# Nanobody variants against a bacterial methylmalonyl-CoA epimerase

The target is a bacterial methylmalonyl-CoA epimerase.

Target sequence: MLALDHVGIAVRHLSDAARVYETLLGLTITERYELPAEGVRIAFVRSGAVDLEFLEPVGDGGPLATFLATRGPGLHHVAFRVPDLKAALAAAVAGGATPVEPAPRRGARGSLIAFLHPSTAGGVLVELVER

Starting nanobody, numbered sequentially along the chain: QGQLVESGGGLVQPGGSLRLSCADAGSYFRYDSMAWYRQAPGKERELVARITARGSAKYADFVKGRFTISRDNAKSTLYLQMNSLKPEDTAMYYCARIALTPTRDYRYWGQGTRVTVSA

This is the structural model for those sequences.
């Protein structure tokens, strides 16, 4: 049984998320990452056993900026924990899923990650994260 | 990953027009951005135009209103209408399907179609 690891949320500014989640909901930003080479700033908020991952674009040419221009701010992706990413990815592909990228890579927190194309889940971008 | 097949290239005189097509055999077309790139002999591949899944288009500066990118999601087909062609537009033209993650994109390329503009 796969556990939900985090929900990715695209925002125009991380301060927008801070206003809602810290000020109104009383949650705390637990981690921040400045990743300008990846075109993103990231903040994590813990809610129970699940993180919210807020993603702000740096610059206007990257995939997150494209998402915001196309879809506006809001839910971006969902991520599930897997104990063995290579095995989970192979099983997903055998079941008809399509990876977005040809190989796994390291995410912002250092875990091995892979994304399944949104055609797999009716328009939802699914991440598998090795934990 | 589906295959991208370009067509519609050919030999044309300066000032002429061509319409390039790119068919995507896969079921992923409607979720992704699409683009046309070109590569002239001895030069690097460069973006010509990009169109989002919802149809918002951006163009390289050299296009200056001469080319129009469009997509037909029902036919899984991308188009480039090329008008007022110049000899410097001579290149191999490539279709790309652009799959997005939060921080990176990945481009799936077609084999290309050749456009030659000569007097």
């Amino acid at each position: 049984m796969l556990a939900l690891d985090h929900v990715g949320i695209a925002v125009r500014h991380l301060s927008d998320a801070a206003r809602v989640y810290e000020t109104l909901l009383g949650l705390t930003i637990t981690e921040r990452y400045e990743l300008p080479a990846e075109g993103v700033r990231i903040a994590f908020v813990r809610s129970g056993a699940v993180d919210l991952e807020f993603l702000e674009p740096v610059g206007d040419g990257g995939p997150l900026a494209t998402f915001l221009a196309t879809r506006g701010p809001g839910l971006h992706h969902v991520a599930f924990r897997v104990p063995d990413l290579k095995a989970a990815l192979a099983a997903a592909v055998a079941g008809g899923a399509t990876p977005v990228e040809p190989a796994p890579r390291r995410g912002a927190r250092g875990s091995l990650i892979a994304f399944l194309h949104p055609s797999t889940a009716g328009g939802v971008l699914v991440e598998l994260v090795e934990r | 990953q589906g295959q991208l097949v370009e067509s519609g290239g050919g030999l044309v005189q300066p000032g002429g027009s061509l319409r390039l097509s790119c068919a995507d055999a896969g079921s992923y077309f409607r979720y992704d951005s699409m683009a046309w790139y070109r590569q002239a002999p001895g030069k690097e591949r460069e973006l010509v135009a990009r169109i989002t899944a919802r149809g918002s288009a951006k163009y390289a500066d050299f296009v200056k209103g001469r080319f129009t990118i469009s997509r037909d999601n029902a036919k899984s087909t991308l188009y480039l209408q090329m008008n007022s062609l110049k000899p410097e537009d001579t290149a191999m033209y490539y279709c790309a399907r652009i799959a997005l993650t939060p921080t990176r994109d990945y481009r799936y390329w077609g084999q290309g179609t050749r456009v030659t503009v000569s007097a």

All structures and effects on binding described here are computed rather than measured.

## Trial 1: A53T

The mutation A53T, in CDR2, gives higher predicted affinity than the starting design. Alanine makes no stable contact, whereas threonine just reaches the target's helical residue T70. This light touch may explain the gain, and the variant becomes the incumbent.

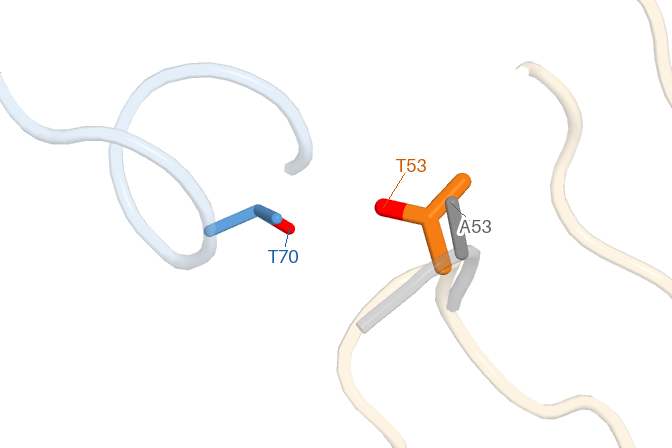
A53T beside target T70, with the old side chain in gray, the new one in orange and the target residue in blue. Only one of the repeated predictions is pictured each time, with dashes for its possible hydrogen bonds; the discussion ignores those that don't recur across predictions.

## Trial 2: T101F

With T101F in CDR3, computed binding goes down sharply. The threonine nestles against target V100, E101 and F115 and hydrogen-bonds to target R105. The variant cannot be placed reliably, but phenylalanine lacks the hydroxyl and is probably too large for this space.

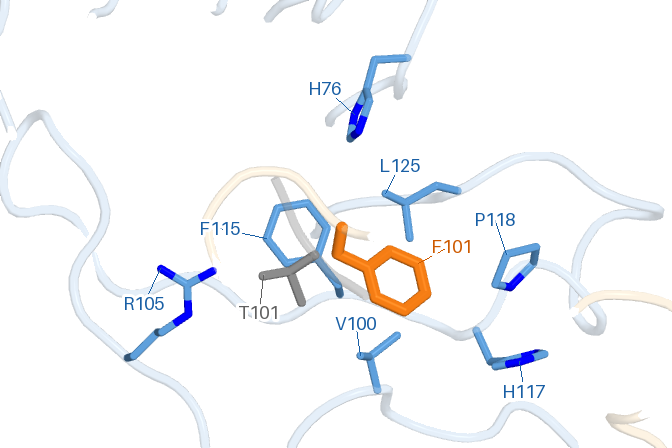
T101F among target residues including V100, R105, F115 and H117.

## Trial 3: T103A

The CDR3 variant T103A is predicted to bind far worse. Threonine lies against target E38 and V40 and forms another hydrogen bond to target R105. Alanine retains only the E38 contact, suggesting that the missing hydroxyl and methyl groups do important work.

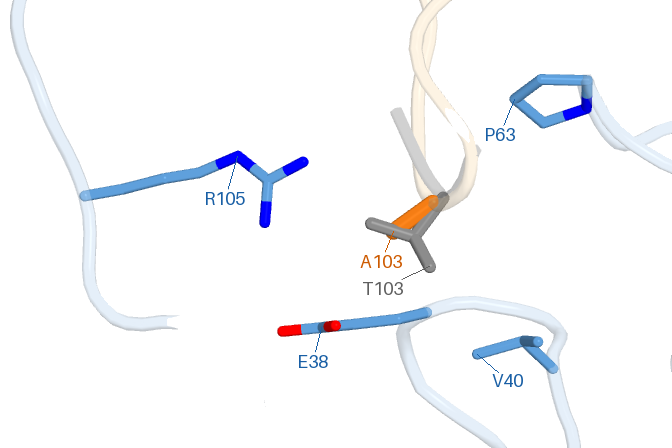
T103A with target E38, V40, P63 and R105.

## Trial 4: R54Y

Predicted binding is reduced by R54Y in CDR2. Arginine rests on target T70 and hydrogen-bonds to its backbone, despite the nearby positive charge of target R71. Tyrosine still touches T70, but losing the hydrogen bond apparently outweighs any relief from repulsion.

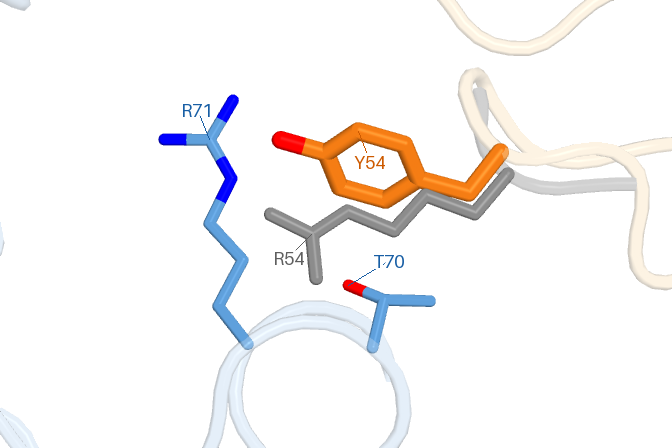
R54Y next to target T70 and R71.

## Trial 5: Y108F

Y108F, in CDR3, leaves predicted binding essentially unchanged. Tyrosine's hydrogen bond to the backbone of target V100 gives way to a faint contact, while binder Y31 gains contact with target G122, and binder Y106 with target V100 and E101. The hydroxyl seems dispensable, or its loss is offset. The incumbent keeps Y108.

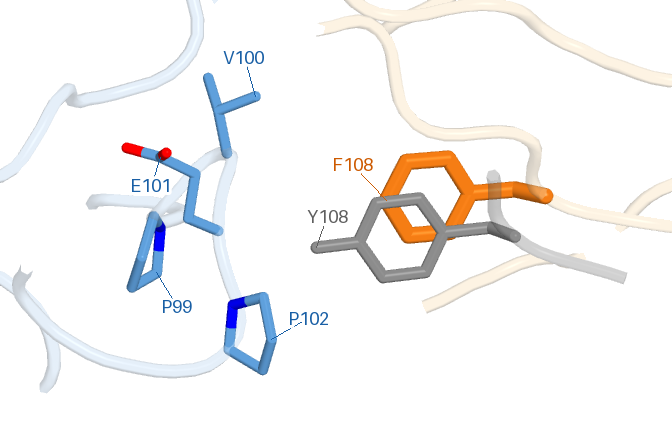
Y108F alongside target residues P99 to P102.

## Trial 6: T103I

Predicted affinity is lower with T103I. Isoleucine, branched like threonine, preserves this CDR3 position's contacts with target E38 and V40 and touches target R105, but the hydrogen bond is gone. Read alongside the larger loss with alanine, this suggests that both shape and hydroxyl contribute. An added contact between binder Y31 and target G122 does not compensate.

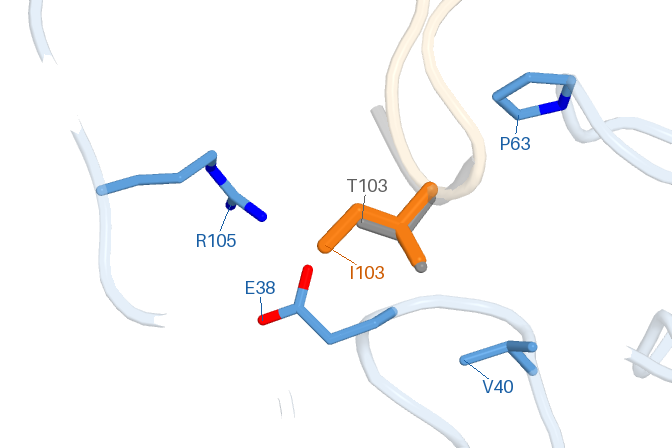
T103I with target E38, V40, P63 and R105.

## Trial 7: Y108L

Y108L is predicted to diminish binding. Leucine loses the hydrogen bond to target V100 and finds no lasting partner, although binder Y28 and Y31 gain contacts with target S119 and G122, respectively. Since phenylalanine is tolerated here, the aromatic ring probably matters more than the hydroxyl, perhaps by supporting CDR3.

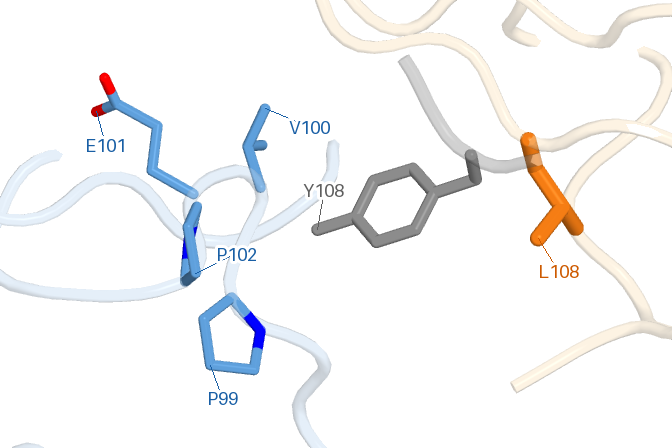
Y108L alongside target residues P99 to P102.

## Trial 8: Y106Q

Computed binding goes up with Y106Q in CDR3. Tyrosine contacts only target P102, whereas glutamine lies against target E101 as well. A flexible, neutral amide may follow this partly acidic loop better than a rigid ring does. The incumbent now carries A53T and Y106Q.

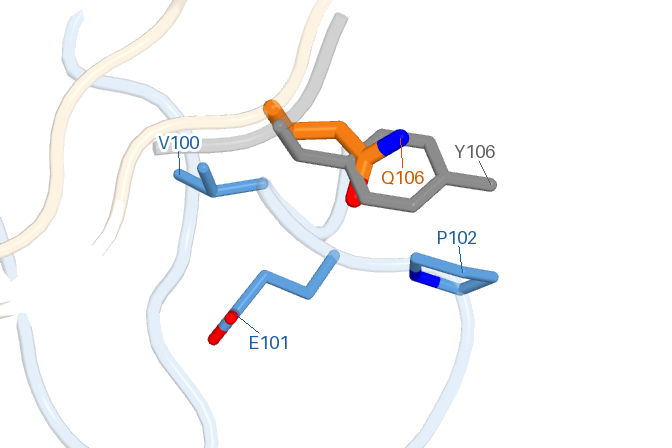
Y106Q beside target V100, E101 and P102.

## Trial 9: T53Y

T53Y, in CDR2, is predicted to bind worse than the incumbent. Where threonine only brushes target T70, tyrosine presses against T70 and R71 and hydrogen-bonds to the latter. However, binder R54 loses its hydrogen bond to the T70 backbone, and framework residue Q1 loses its hold on target T98 and P99. The large ring appears to gain local contacts at the expense of others.

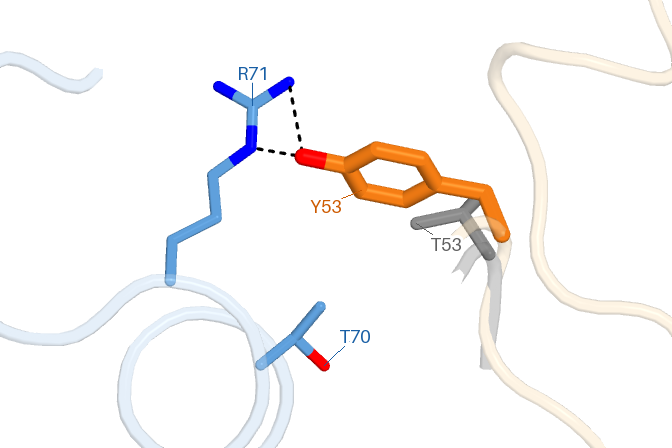
T53Y next to target T70 and R71.

## Trial 10: Q106R

Q106R lowers predicted affinity. Arginine keeps glutamine's contact with target P102 but loses the one with target E101, and it forms no salt bridge despite the opposite charges. Both arginine and tyrosine thus trail glutamine at this CDR3 position, possibly because they fit less readily against E101.

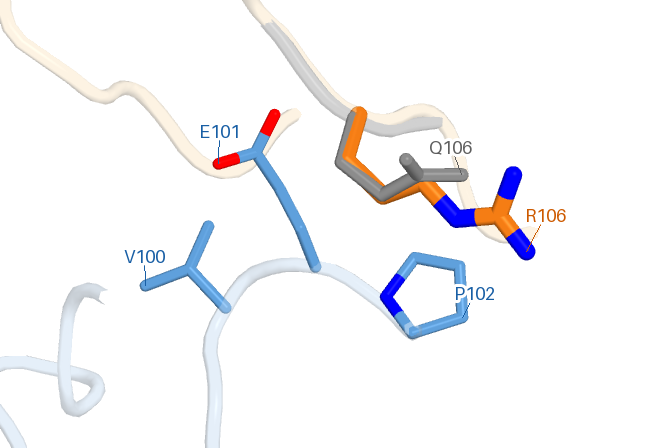
Q106R beside target V100, E101 and P102.

## Trial 11: A99G

Predicted binding is greatly reduced by A99G in CDR3. Alanine only grazes target V100 and H117, so its contacts hardly explain a loss this large, and the variant has no dependable modelled placement. Glycine may make the loop too flexible to hold its shape.

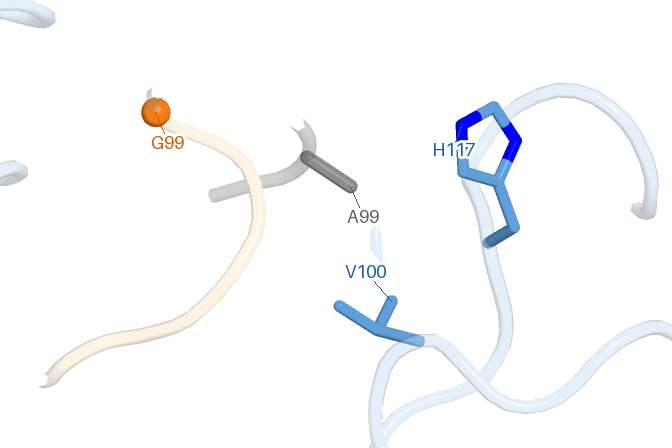
A99G near target V100 and H117, with the variant laid onto the earlier design's pose.

## Trial 12: L100Q

The CDR3 mutation L100Q is predicted to boost binding. Leucine touches the target's helical residues P63 and T66, while glutamine touches only P63, so the contacts do not account for the gain. One possibility is that a polar side chain better suits a partly exposed site. L100Q joins A53T and Y106Q in the incumbent.

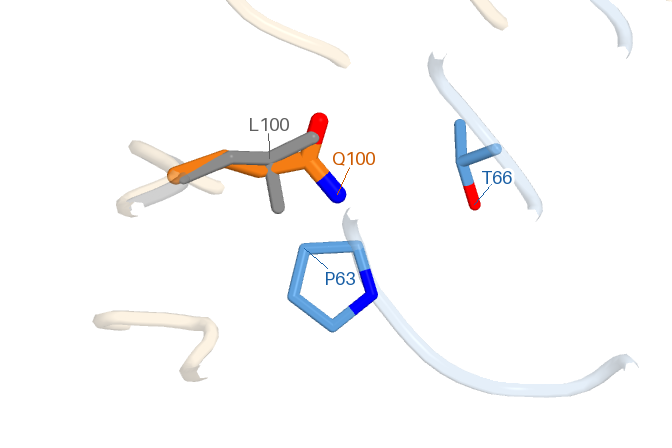
L100Q with target P63 and T66.

## Trial 13: S27N

With S27N in CDR1, predicted affinity stays about the same. Serine and asparagine are both small and polar, and each merely skims target S119, which suggests a peripheral position. The incumbent retains S27.

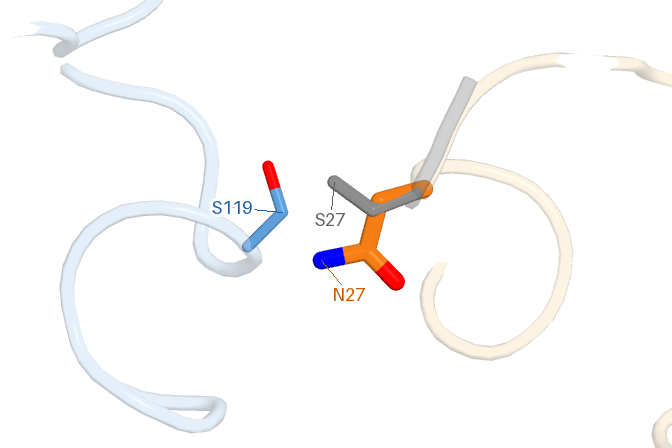
S27N near target S119.

## Trial 14: Q100F

Computed binding goes down steeply with Q100F. Phenylalanine keeps the contact with target P63 and restores the one with T66, but further along CDR3, binder T103 loses its hydrogen bond to target R105. The bulky ring may disturb the loop, and the T103 variants also point to that bond's importance.

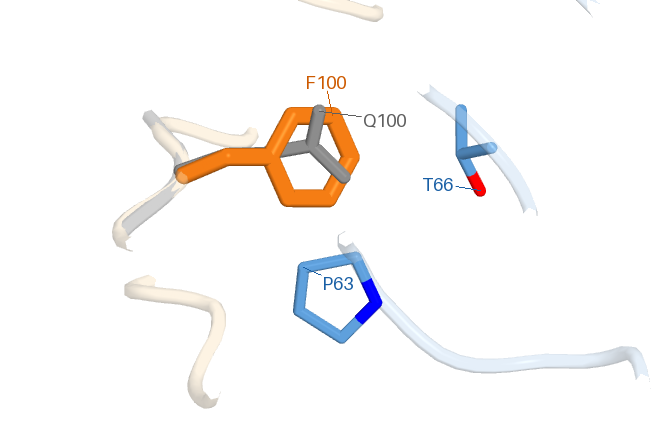
Q100F with target P63 and T66.

## Trial 15: Y31F

Predicted binding is effectively unchanged by Y31F in CDR1. Either ring lies across target H117, P118, S119 and G123, so the aromatic surface, rather than the hydroxyl, seems to provide the fit. Y31 stays in the incumbent.

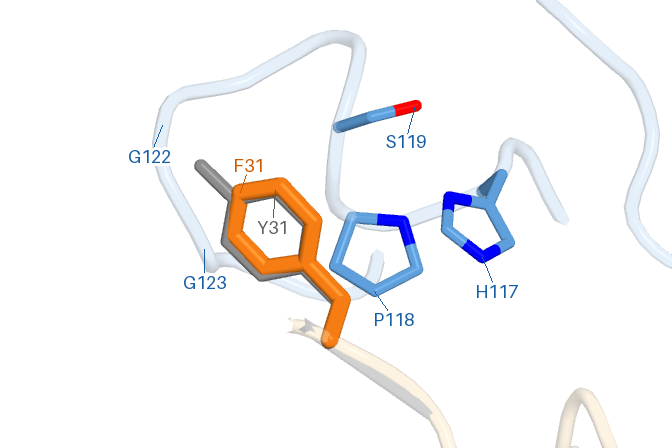
Y31F among target H117, P118, S119, G122 and G123.

## Trial 16: R104G

The CDR3 mutation R104G gives lower predicted affinity. Arginine forms a salt bridge with target E38 and lies against target R105 despite their like charges. Glycine gives up both for a marginal contact with target P63, and binder Q106 loses touch with target E101. The missing charge pair and added flexibility could both contribute.

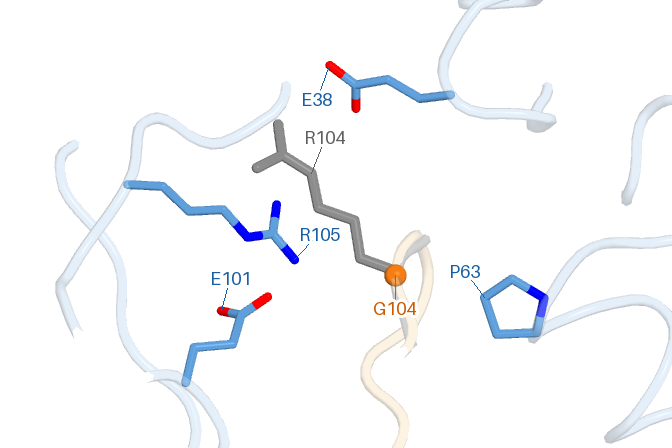
R104G with target E38, P63, E101 and R105.

## Trial 17: D32F

With D32F in CDR1, the nanobody is predicted to bind much worse. Aspartate contacts and hydrogen-bonds to target H117, whereas phenylalanine meets target V100, E101 and P102 in a shifted binding pose. Binder Y28 leaves target T98 and H117 for V93 and P99, losing its hydrogen bond to T98, and binder Y31 also reaches V93. The small polar residue probably helps keep CDR1 in register.

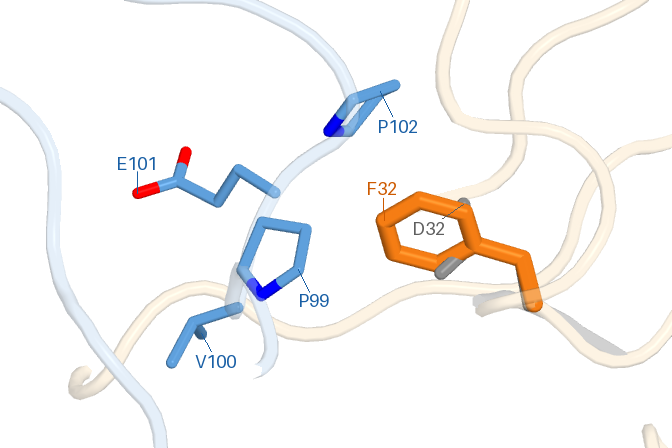
D32F beside target residues P99 to P102, with the old binder laid onto the new pose.

## Trial 18: R104E

R104E reduces predicted binding. Reversing this CDR3 charge removes the salt bridge to target E38, and glutamate makes only glancing contacts with target P63, E101 and R105. Since glycine also fares worse than arginine, the lost pairing with E38 is a plausible common cause.

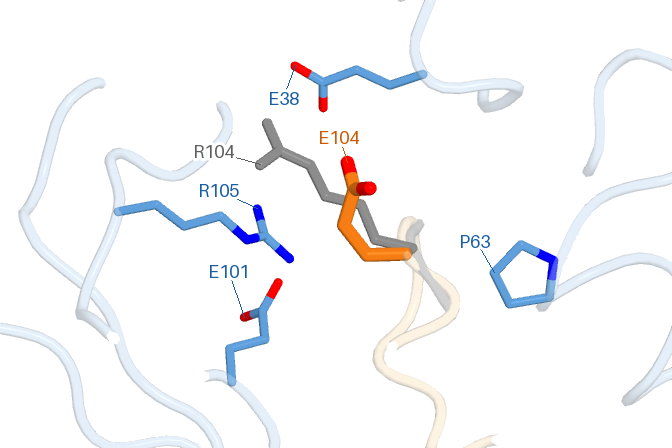
R104E with target E38, P63, E101 and R105.

## The final design

The best design of the series carries A53T, L100Q and Y106Q, and it is predicted to bind far better than the starting nanobody.

Final sequence: QGQLVESGGGLVQPGGSLRLSCADAGSYFRYDSMAWYRQAPGKERELVARITTRGSAKYADFVKGRFTISRDNAKSTLYLQMNSLKPEDTAMYYCARIAQTPTRDQRYWGQGTRVTVSA

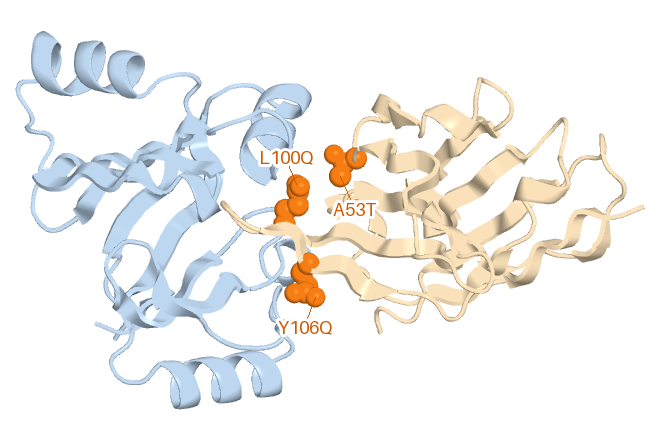
The whole final complex, with the target in pale blue, the binder in pale orange and the side chains changed by A53T, L100Q and Y106Q as orange spheres.

## What this target wants from a binder

The predictions favor a closely fitted CDR3. Binder T101 and T103 combine compact shapes with hydrogen bonds to target R105, and binder R104 supplies a positive partner for target E38. Binder P102, which is never varied, sits against target H76, H77 and F115. Around this core, the preferred binder residues are alanine at 99, glutamine at 100 and 106, and an aromatic residue at 108.

In CDR1, the predictions favor aspartate at 32 facing target H117 and accept either tyrosine or phenylalanine at 31. Binder Y28, also unvaried, contacts target T98 and H117. In CDR2, they favor a modestly sized threonine at 53 and an arginine at 54 that reaches the backbone of target T70.

The changes to avoid in the binder are large rings at 32, 53, 54, 100 and 101, glycine at 99, arginine at 106, leucine at 108, and loss of the hydroxyl at 103 or the positive charge at 104. As T53Y and Q100F illustrate, extra local contacts can accompany lower predicted affinity when hydrogen bonds elsewhere are lost.